Mutating a helical minibinder against the DNA/RNA-binding protein Alba

The target was the DNA/RNA-binding protein Alba from Candidatus Heimdallarchaeota archaeon LC_3, and the binder was a 91-residue helical miniprotein. All structures and binding outcomes here were computed, and none was measured in an assay.

Target sequence: MQSESVLIGTKPLHSYILAAFTKFNENLCTKVILKARGRAISRCVDVAEIITKKYFKDIVDISDIRVSTVAINGNNISTIEIDLTRINHK

Starting design: MSKAEKILKKLEKIVKKKKKEAEKLMKKLKNVNLSDEQKDFIIKSVSNAFKIIKEYMGKPDEKQIKILEQIIENLDGMLKYNKKLIKKHKQ

Structure prediction before any mutation:
């Protein structure tokens, strides 16, 4: 089990950033997946960018971005998943 | 002393105590059966958490104090997981 996820909602961005740090430490995870829907998508991108460009520059990188649509109560809502992966030093 | 200033002063004491706790944990990490890369990552994640807290300390604004309380809660959770990890991988 080498991946964990963080669902981005309405809390301050740094709460999600710290949650991701904790997930990376849990069970020595090498991948954390950031998930968001609708209006939270931009916040998800912000969290990913702050982690990889500020706090873990050259240590954690964005390895995949997946977009999709889910139907909720007859409405199509956009979703995003962003994979944050520890850079493997070979 | 205002309500906000009283809360902030209490939070400053909590953060100082958590920093001492983190320093003890990082010393114990040196004797743990984990790779140097894993140890460095744990140290950096804790250091970055305190950096975030420092960015929010200072102004007695009720909204910023509420955010700071949430961040300290997240830090406490991180330290608890790090204690568990250290215990699990003792040499």
């Amino acid at each position: 089990m080498q991946s964990e996820s963080v669902l981005i909602g309405t809390k301050p961005l740094h709460s999600y950033i710290l949650a991701a740090f904790t997930k990376f430490n849990e069970n020595l995870c090498t991948k954390v997946i950031l998930k968001a829907r609708g209006r939270a998508i931009s916040r998800c991108v912000d969290v990913a960018e702050i982690i990889t460009k500020k706090y873990f520059k050259d240590i954690v990188d964005i390895s995949d971005i997946r977009v999709s649509t889910v139907a909720i109560n007859g409405n199509n809502i956009s979703t995003i998943e962003i994979d944050l992966t520890r850079i493997n030093h070979k | 002393m205002s309500k906000a200033e009283k809360i902030l002063k209490k939070l400053e004491k909590i953060v100082k105590k958590k920093k001492k706790e983190a320093e003890k944990l990082m010393k114990k990490l040196k004797n743990v059966n984990l790779s140097d890369e894993q140890k460095d990552f744990i140290i950096k994640s804790v250091s970055n958490a305190f950096k975030i807290i420092k960015e929010y300390m200072g102004k007695p604004d009720e909204k910023q104090i509420k955010i700071l309380e949430q961040i300290i809660e997240n830090l406490d959770g991180m330290l608890k997981y790090n204690k568990k990890l250290i215990k699990k991988h003792k040499q």

The starting design lay against Alba with its second and third helices. On helix 2, Phe41 nestled among the target's Phe24, Phe56, Ile59, Val60 and Arg86, while Asn48, Ile52 and Glu55 gathered around its Tyr55. Helix 3 followed the target from Pro12 to Leu28. Each step was compared with the parent sequence, meaning the best design so far.

1. E37M and S45D, both on helix 2, gave far lower predicted affinity, and the parent sequence stayed. The binder's Glu37 had only grazed the target's Arg86, Ile87 and His89, while Ser45 had hydrogen-bonded to the target's Asn25. The variant could not be placed reliably. Burying a charged aspartate near Alba's aromatic residues may have been costly, but neither mutation was tested alone.

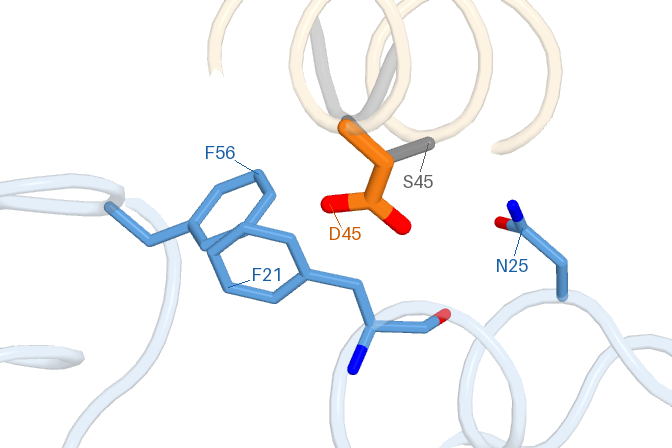
S45D, with the variant laid onto the earlier pose, shows the old side chain in gray, the new in orange and the target's Phe21, Asn25 and Phe56 in blue. Throughout, dashed lines are the polar contacts of just the one model drawn; the discussion ignores those that don't recur across predictions.

2. The helix 3 pair I67L and L85N was inferior by the score and was dropped. Leu67 kept the isoleucine's contact with the target's Pro12. Asn85, however, gave up the packing against the target's Leu28, and the binder's Asn82 lost its hydrogen bond to Alba's Asn25. That made the polar replacement of Leu85 the likelier cause.

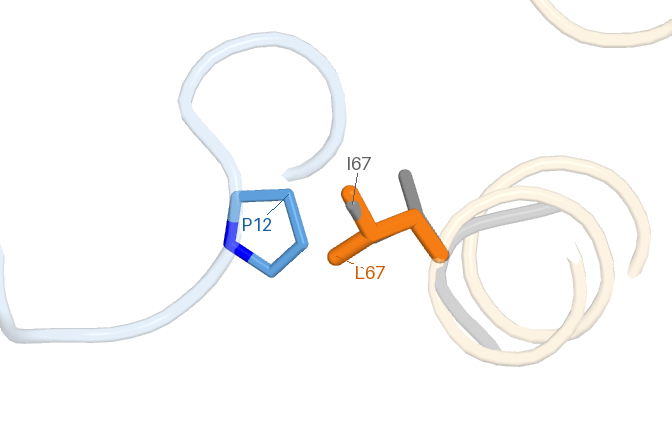
I67L is shown beside the target's Pro12.

3. With E37S, predicted affinity was much higher, and this variant became the parent sequence. Where glutamate had hardly reached Alba, serine hydrogen-bonded to the target's Arg86 through both backbone and side chain. The pose shifted: the binder's Gln38 released Arg86, Phe41 exchanged the target's Val60 for Phe21 and Asn25, and Ser45 settled against the target's Phe56. Removing glutamate may have let the helix seat better.

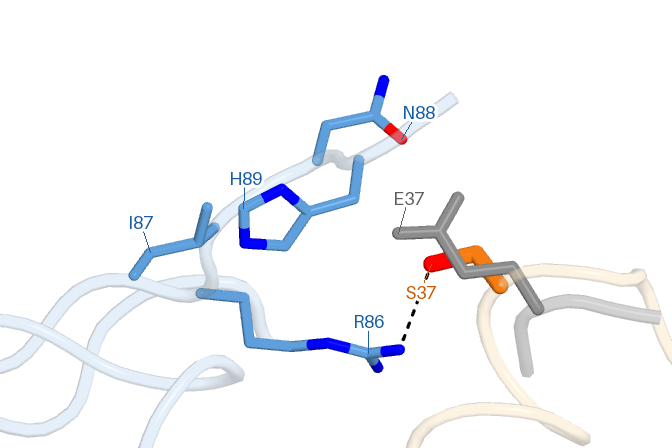
E37S is shown with the target's Arg86, Ile87, Asn88 and His89.

4. M78Y, on helix 3, was far inferior by the score and was discarded. Methionine had packed against the target's Phe21, Tyr55 and Phe56. Tyrosine instead lay against Thr22 and Asn25 of the target, hydrogen-bonding to the latter, and the pose moved. The rigid ring probably could not fit the aromatic patch as the flexible methionine had.

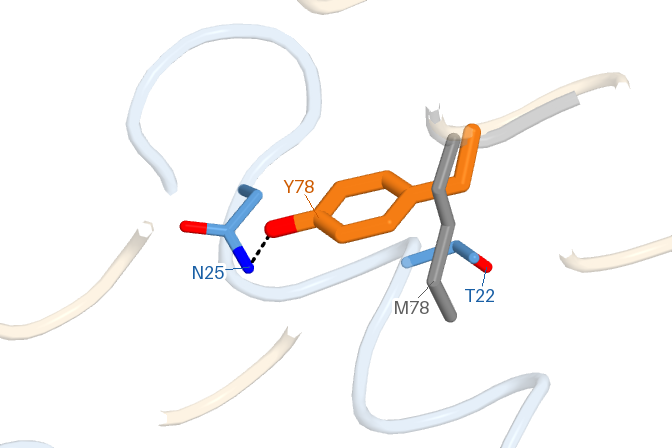
M78Y is shown near the target's Thr22 and Asn25, with the old binder laid onto the new pose.

5. Predicted affinity was much lower after I52A and Q70E, so neither was kept. On helix 2, Ala52 still touched the target's Lys54 but no longer Tyr55. On helix 3, Glu70 lost the glutamine's contact with the target's His14. The binder's Ile67 and Ile71 also left His14, and its Glu55 lost a salt bridge to Lys54. Thinner packing was a plausible cause, though the two mutations could not be separated.

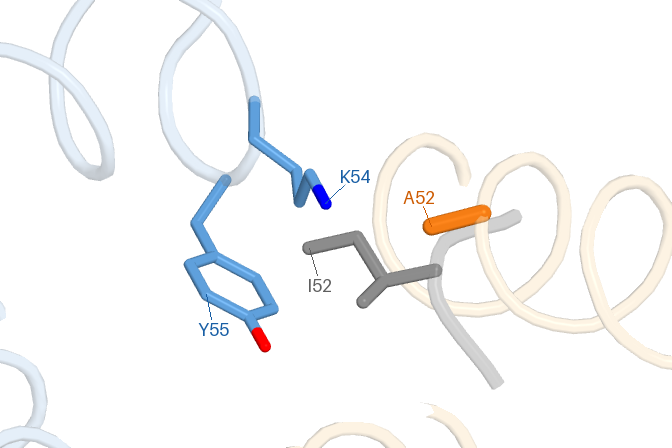
I52A is shown with the target's Lys54 and Tyr55.

6. Combining N48R and A49Y on helix 2 left predicted affinity far lower, and the parent sequence stood. Asn48 had hydrogen-bonded to the target backbone at Tyr55 and Lys57. Arginine bonded to the backbone of Lys54 instead and brought its positive charge close to Lys57. Tyr49 reached the target's Tyr55 and Phe56, where alanine had made no lasting contact, but the salt bridge to Lys54 broke. Repulsion, crowding or both may have outweighed the added packing.

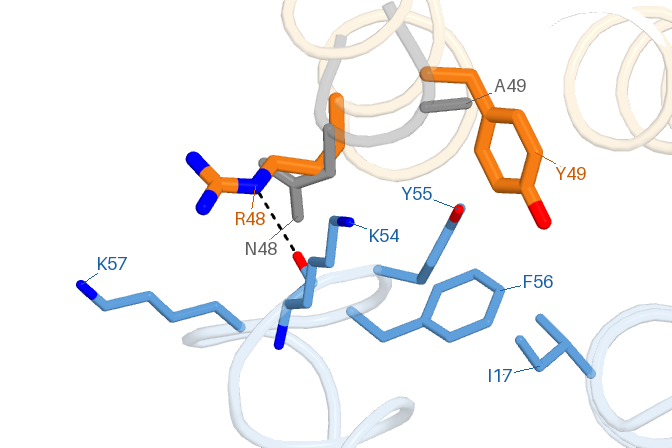
N48R and A49Y are shown among the target's Ile17, Lys54, Tyr55, Phe56 and Lys57.

7. A49T with I65V was superior by the score, and both were carried forward. Thr49 added packing against the target's Tyr55, while position 65, on helix 3, had no stable target contact before or after. A modest increase in size at 49 probably filled spare room, although it was not tested alone.

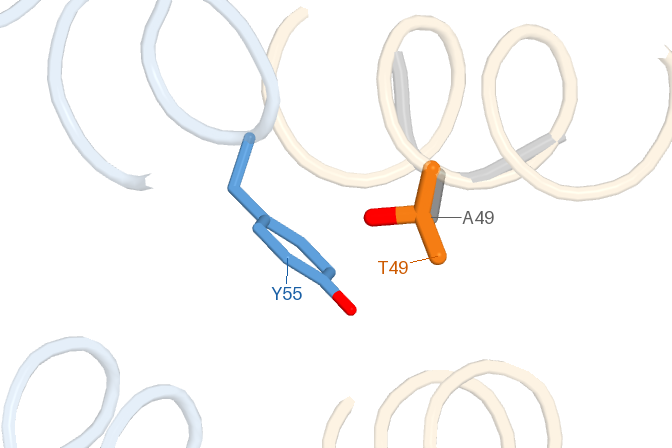
A49T is shown next to the target's Tyr55.

8. Q70G left predicted affinity about the same and was not adopted. Glutamine had rested on the target's His14 and Ser15, whereas glycine only brushed His14. The binder's Glu73 gained a hydrogen bond to that histidine, perhaps compensating.

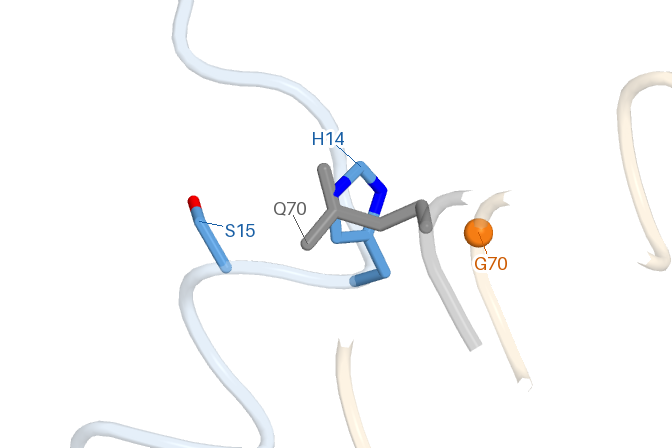
Q70G is shown with the target's His14 and Ser15.

9. S37K scored level with the parent sequence, so serine stayed. Lysine traded the hydrogen bonds to the target's Arg86 for one to Asn88. This suggested that the gain in step 3 owed more to removing glutamate than to serine's particular bonds.

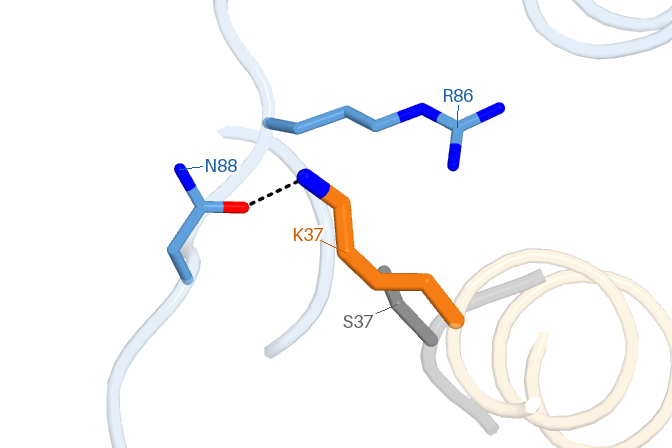
S37K is shown with the target's Arg86 and Asn88.

10. Predicted affinity was higher with S45A and Y81V, which together formed the next parent sequence. Ala45 kept the contacts with the target's Phe21 and Phe56 while removing a hydroxyl from these nonpolar surroundings. On helix 3, Tyr81 had spanned the target's Phe21, Thr22, Asn25 and Glu26, but valine touched only Phe21. The binder's Ile42 now reached Phe21 as Phe41 and Asn82 left it, Leu85 met Asn25, and Lys84 formed a salt bridge with Glu26. The smaller side chains may have allowed a closer fit, but neither could be credited alone.

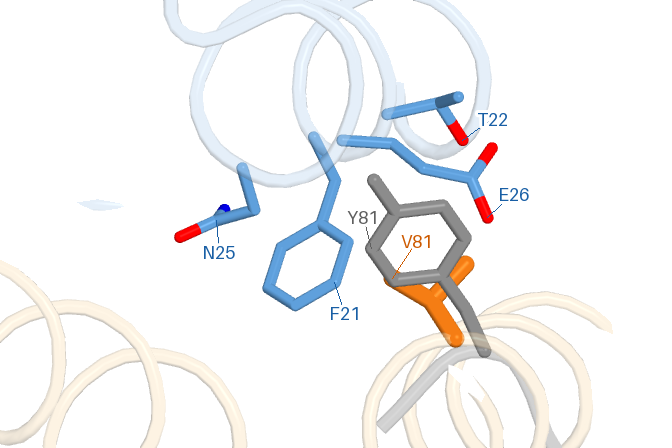
Y81V is shown with the target's Phe21, Thr22, Asn25 and Glu26.

11. I52V made little difference to predicted affinity and was set aside. Valine held on to the target's Lys54 but lost Tyr55, while the binder's Phe41 regained the target's Phe21. Since that same Tyr55 contact was lost in step 5, its loss alone probably did not explain the drop there.

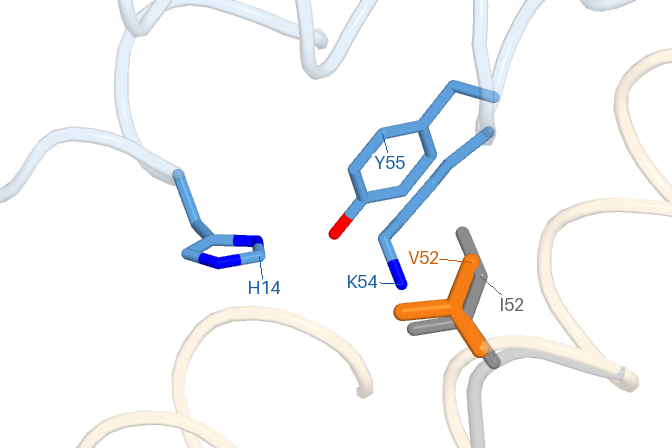
I52V is shown with the target's His14, Lys54 and Tyr55.

12. Q38N and L79F were neutral by the score, and the parent sequence remained. Gln38, on helix 2, had packed against and hydrogen-bonded to the target's Asn25. The shorter asparagine bonded to the target's Arg86 instead, apparently an even trade. Position 79, on helix 3, made no persistent contact with either side chain.

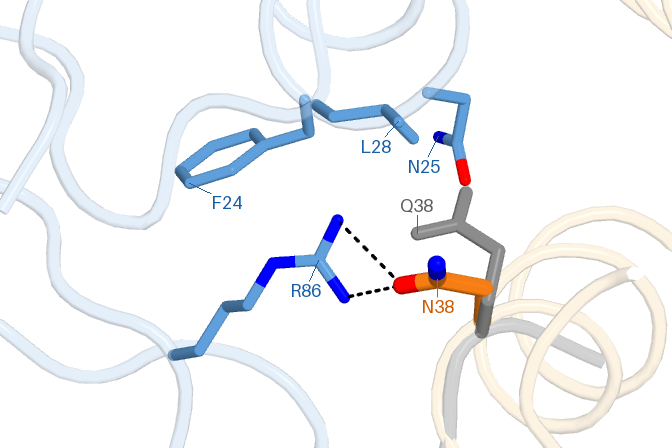
Q38N is shown with the target's Phe24, Asn25, Leu28 and Arg86.

13. M78I with L85E proved far inferior by the score and was rejected. Ile78 still touched the target's Phe21, but Glu85 lost the leucine's packing on the target's Asn25, and the binder's Ile42, Ile67 and Gln70 each lost a contact. As in step 2, a polar residue at 85 accompanied a decline, though the branched isoleucine could also have fitted poorly.

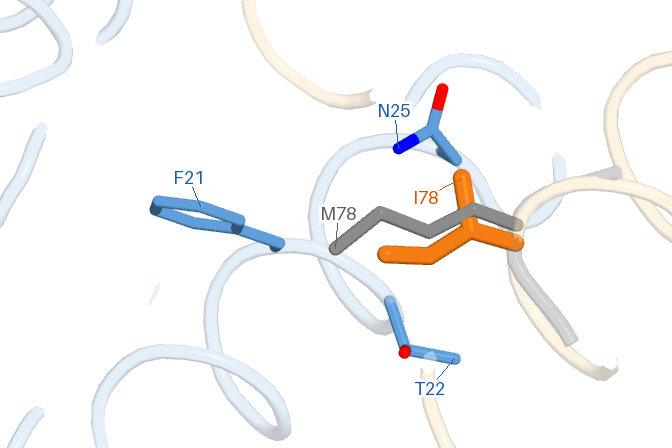
M78I is shown near the target's Phe21, Thr22 and Asn25, with the old binder laid onto the new pose.

14. After E73K, predicted affinity was essentially unchanged, and the mutation was not kept. Neither side chain at this helix 3 position held a contact with Alba, which probably explained why reversing the charge mattered so little.

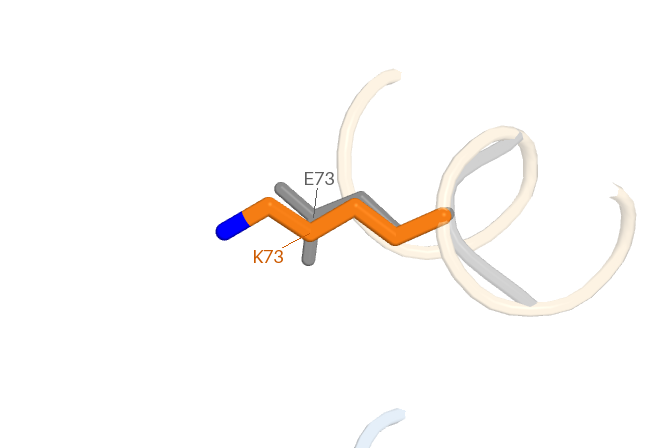
E73K is shown with no target residue close enough to be drawn.

15. N74L, also on helix 3, tied with the parent sequence by the score and did not replace it. Asparagine had hydrogen-bonded to the target's Tyr55 and the backbone of His14. Leucine instead packed against the target's His14, Ile17, Leu18 and Tyr55, while the salt bridge to Lys54 disappeared. The added nonpolar contact seemed to balance the lost polar bonds.

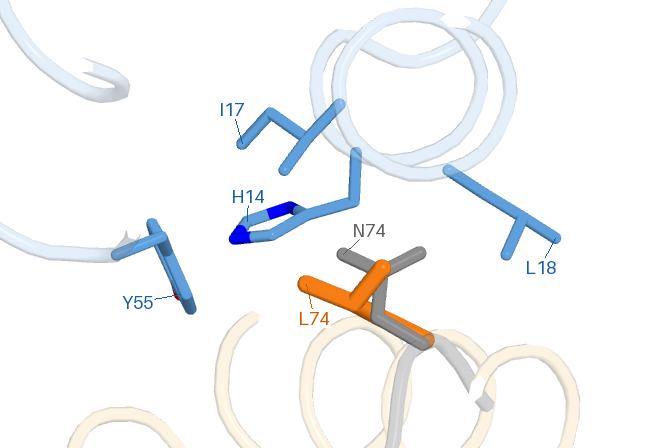
N74L is shown with the target's His14, Ile17, Leu18 and Tyr55.

16. Pairing I52V with N74L gave no appreciable change in predicted affinity, so the parent sequence was retained. Val52 touched the target's Lys54 and Tyr55, as isoleucine had, and Leu74 again replaced hydrogen bonds with packing. The binder's Ile67 and Gln70 lost contact with the target's His14 and Ser15, respectively. Two individually neutral mutations stayed neutral together.

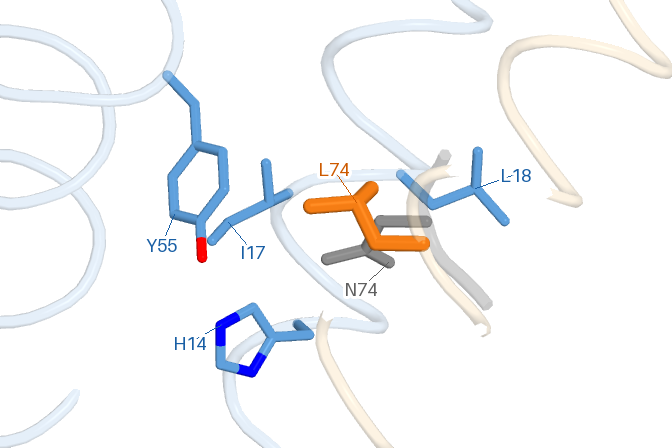
N74L, in the double mutant, is shown with the target's His14, Ile17, Leu18 and Tyr55.

The best design came from step 10 and carried E37S, S45A, A49T, I65V and Y81V. Its predicted affinity was far higher than that of the starting design, and its interface was modelled with confidence.

Final design: MSKAEKILKKLEKIVKKKKKEAEKLMKKLKNVNLSDSQKDFIIKAVSNTFKIIKEYMGKPDEKQVKILEQIIENLDGMLKVNKKLIKKHKQ

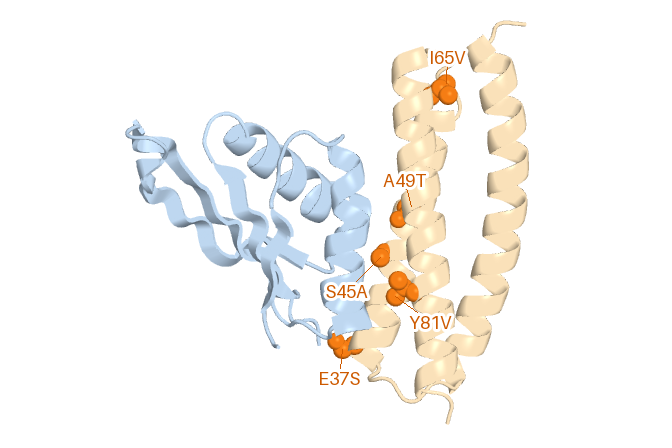
The final complex is shown with the target in pale blue, the binder in pale orange and the side chains that differ from the start as orange spheres.

The predictions favored a binder that covered Alba's aromatic surface of Phe21, Phe24, Tyr55 and Phe56 with closely fitting side chains. On the binder, that meant the large Phe41, Ile42 and the flexible Met78, alongside compact Ala45, Thr49 and Val81, with isoleucine or valine at 52 and leucine at 85. Polar contacts framed this core: the binder's Asn48 bonded to the target backbone, and its Glu55 and Lys84 paired with the target's Lys54 and Glu26. Serine or lysine was preferred over glutamate at binder position 37, position 74 accepted asparagine or leucine, and 70 and 73 tolerated change.

The clearest thing the predictions disfavored was tyrosine at binder position 78. With less certainty, since these mutations came in pairs, they also argued against aspartate at 45, arginine at 48 with tyrosine at 49, alanine at 52 with glutamate at 70, and polar or acidic residues at 85.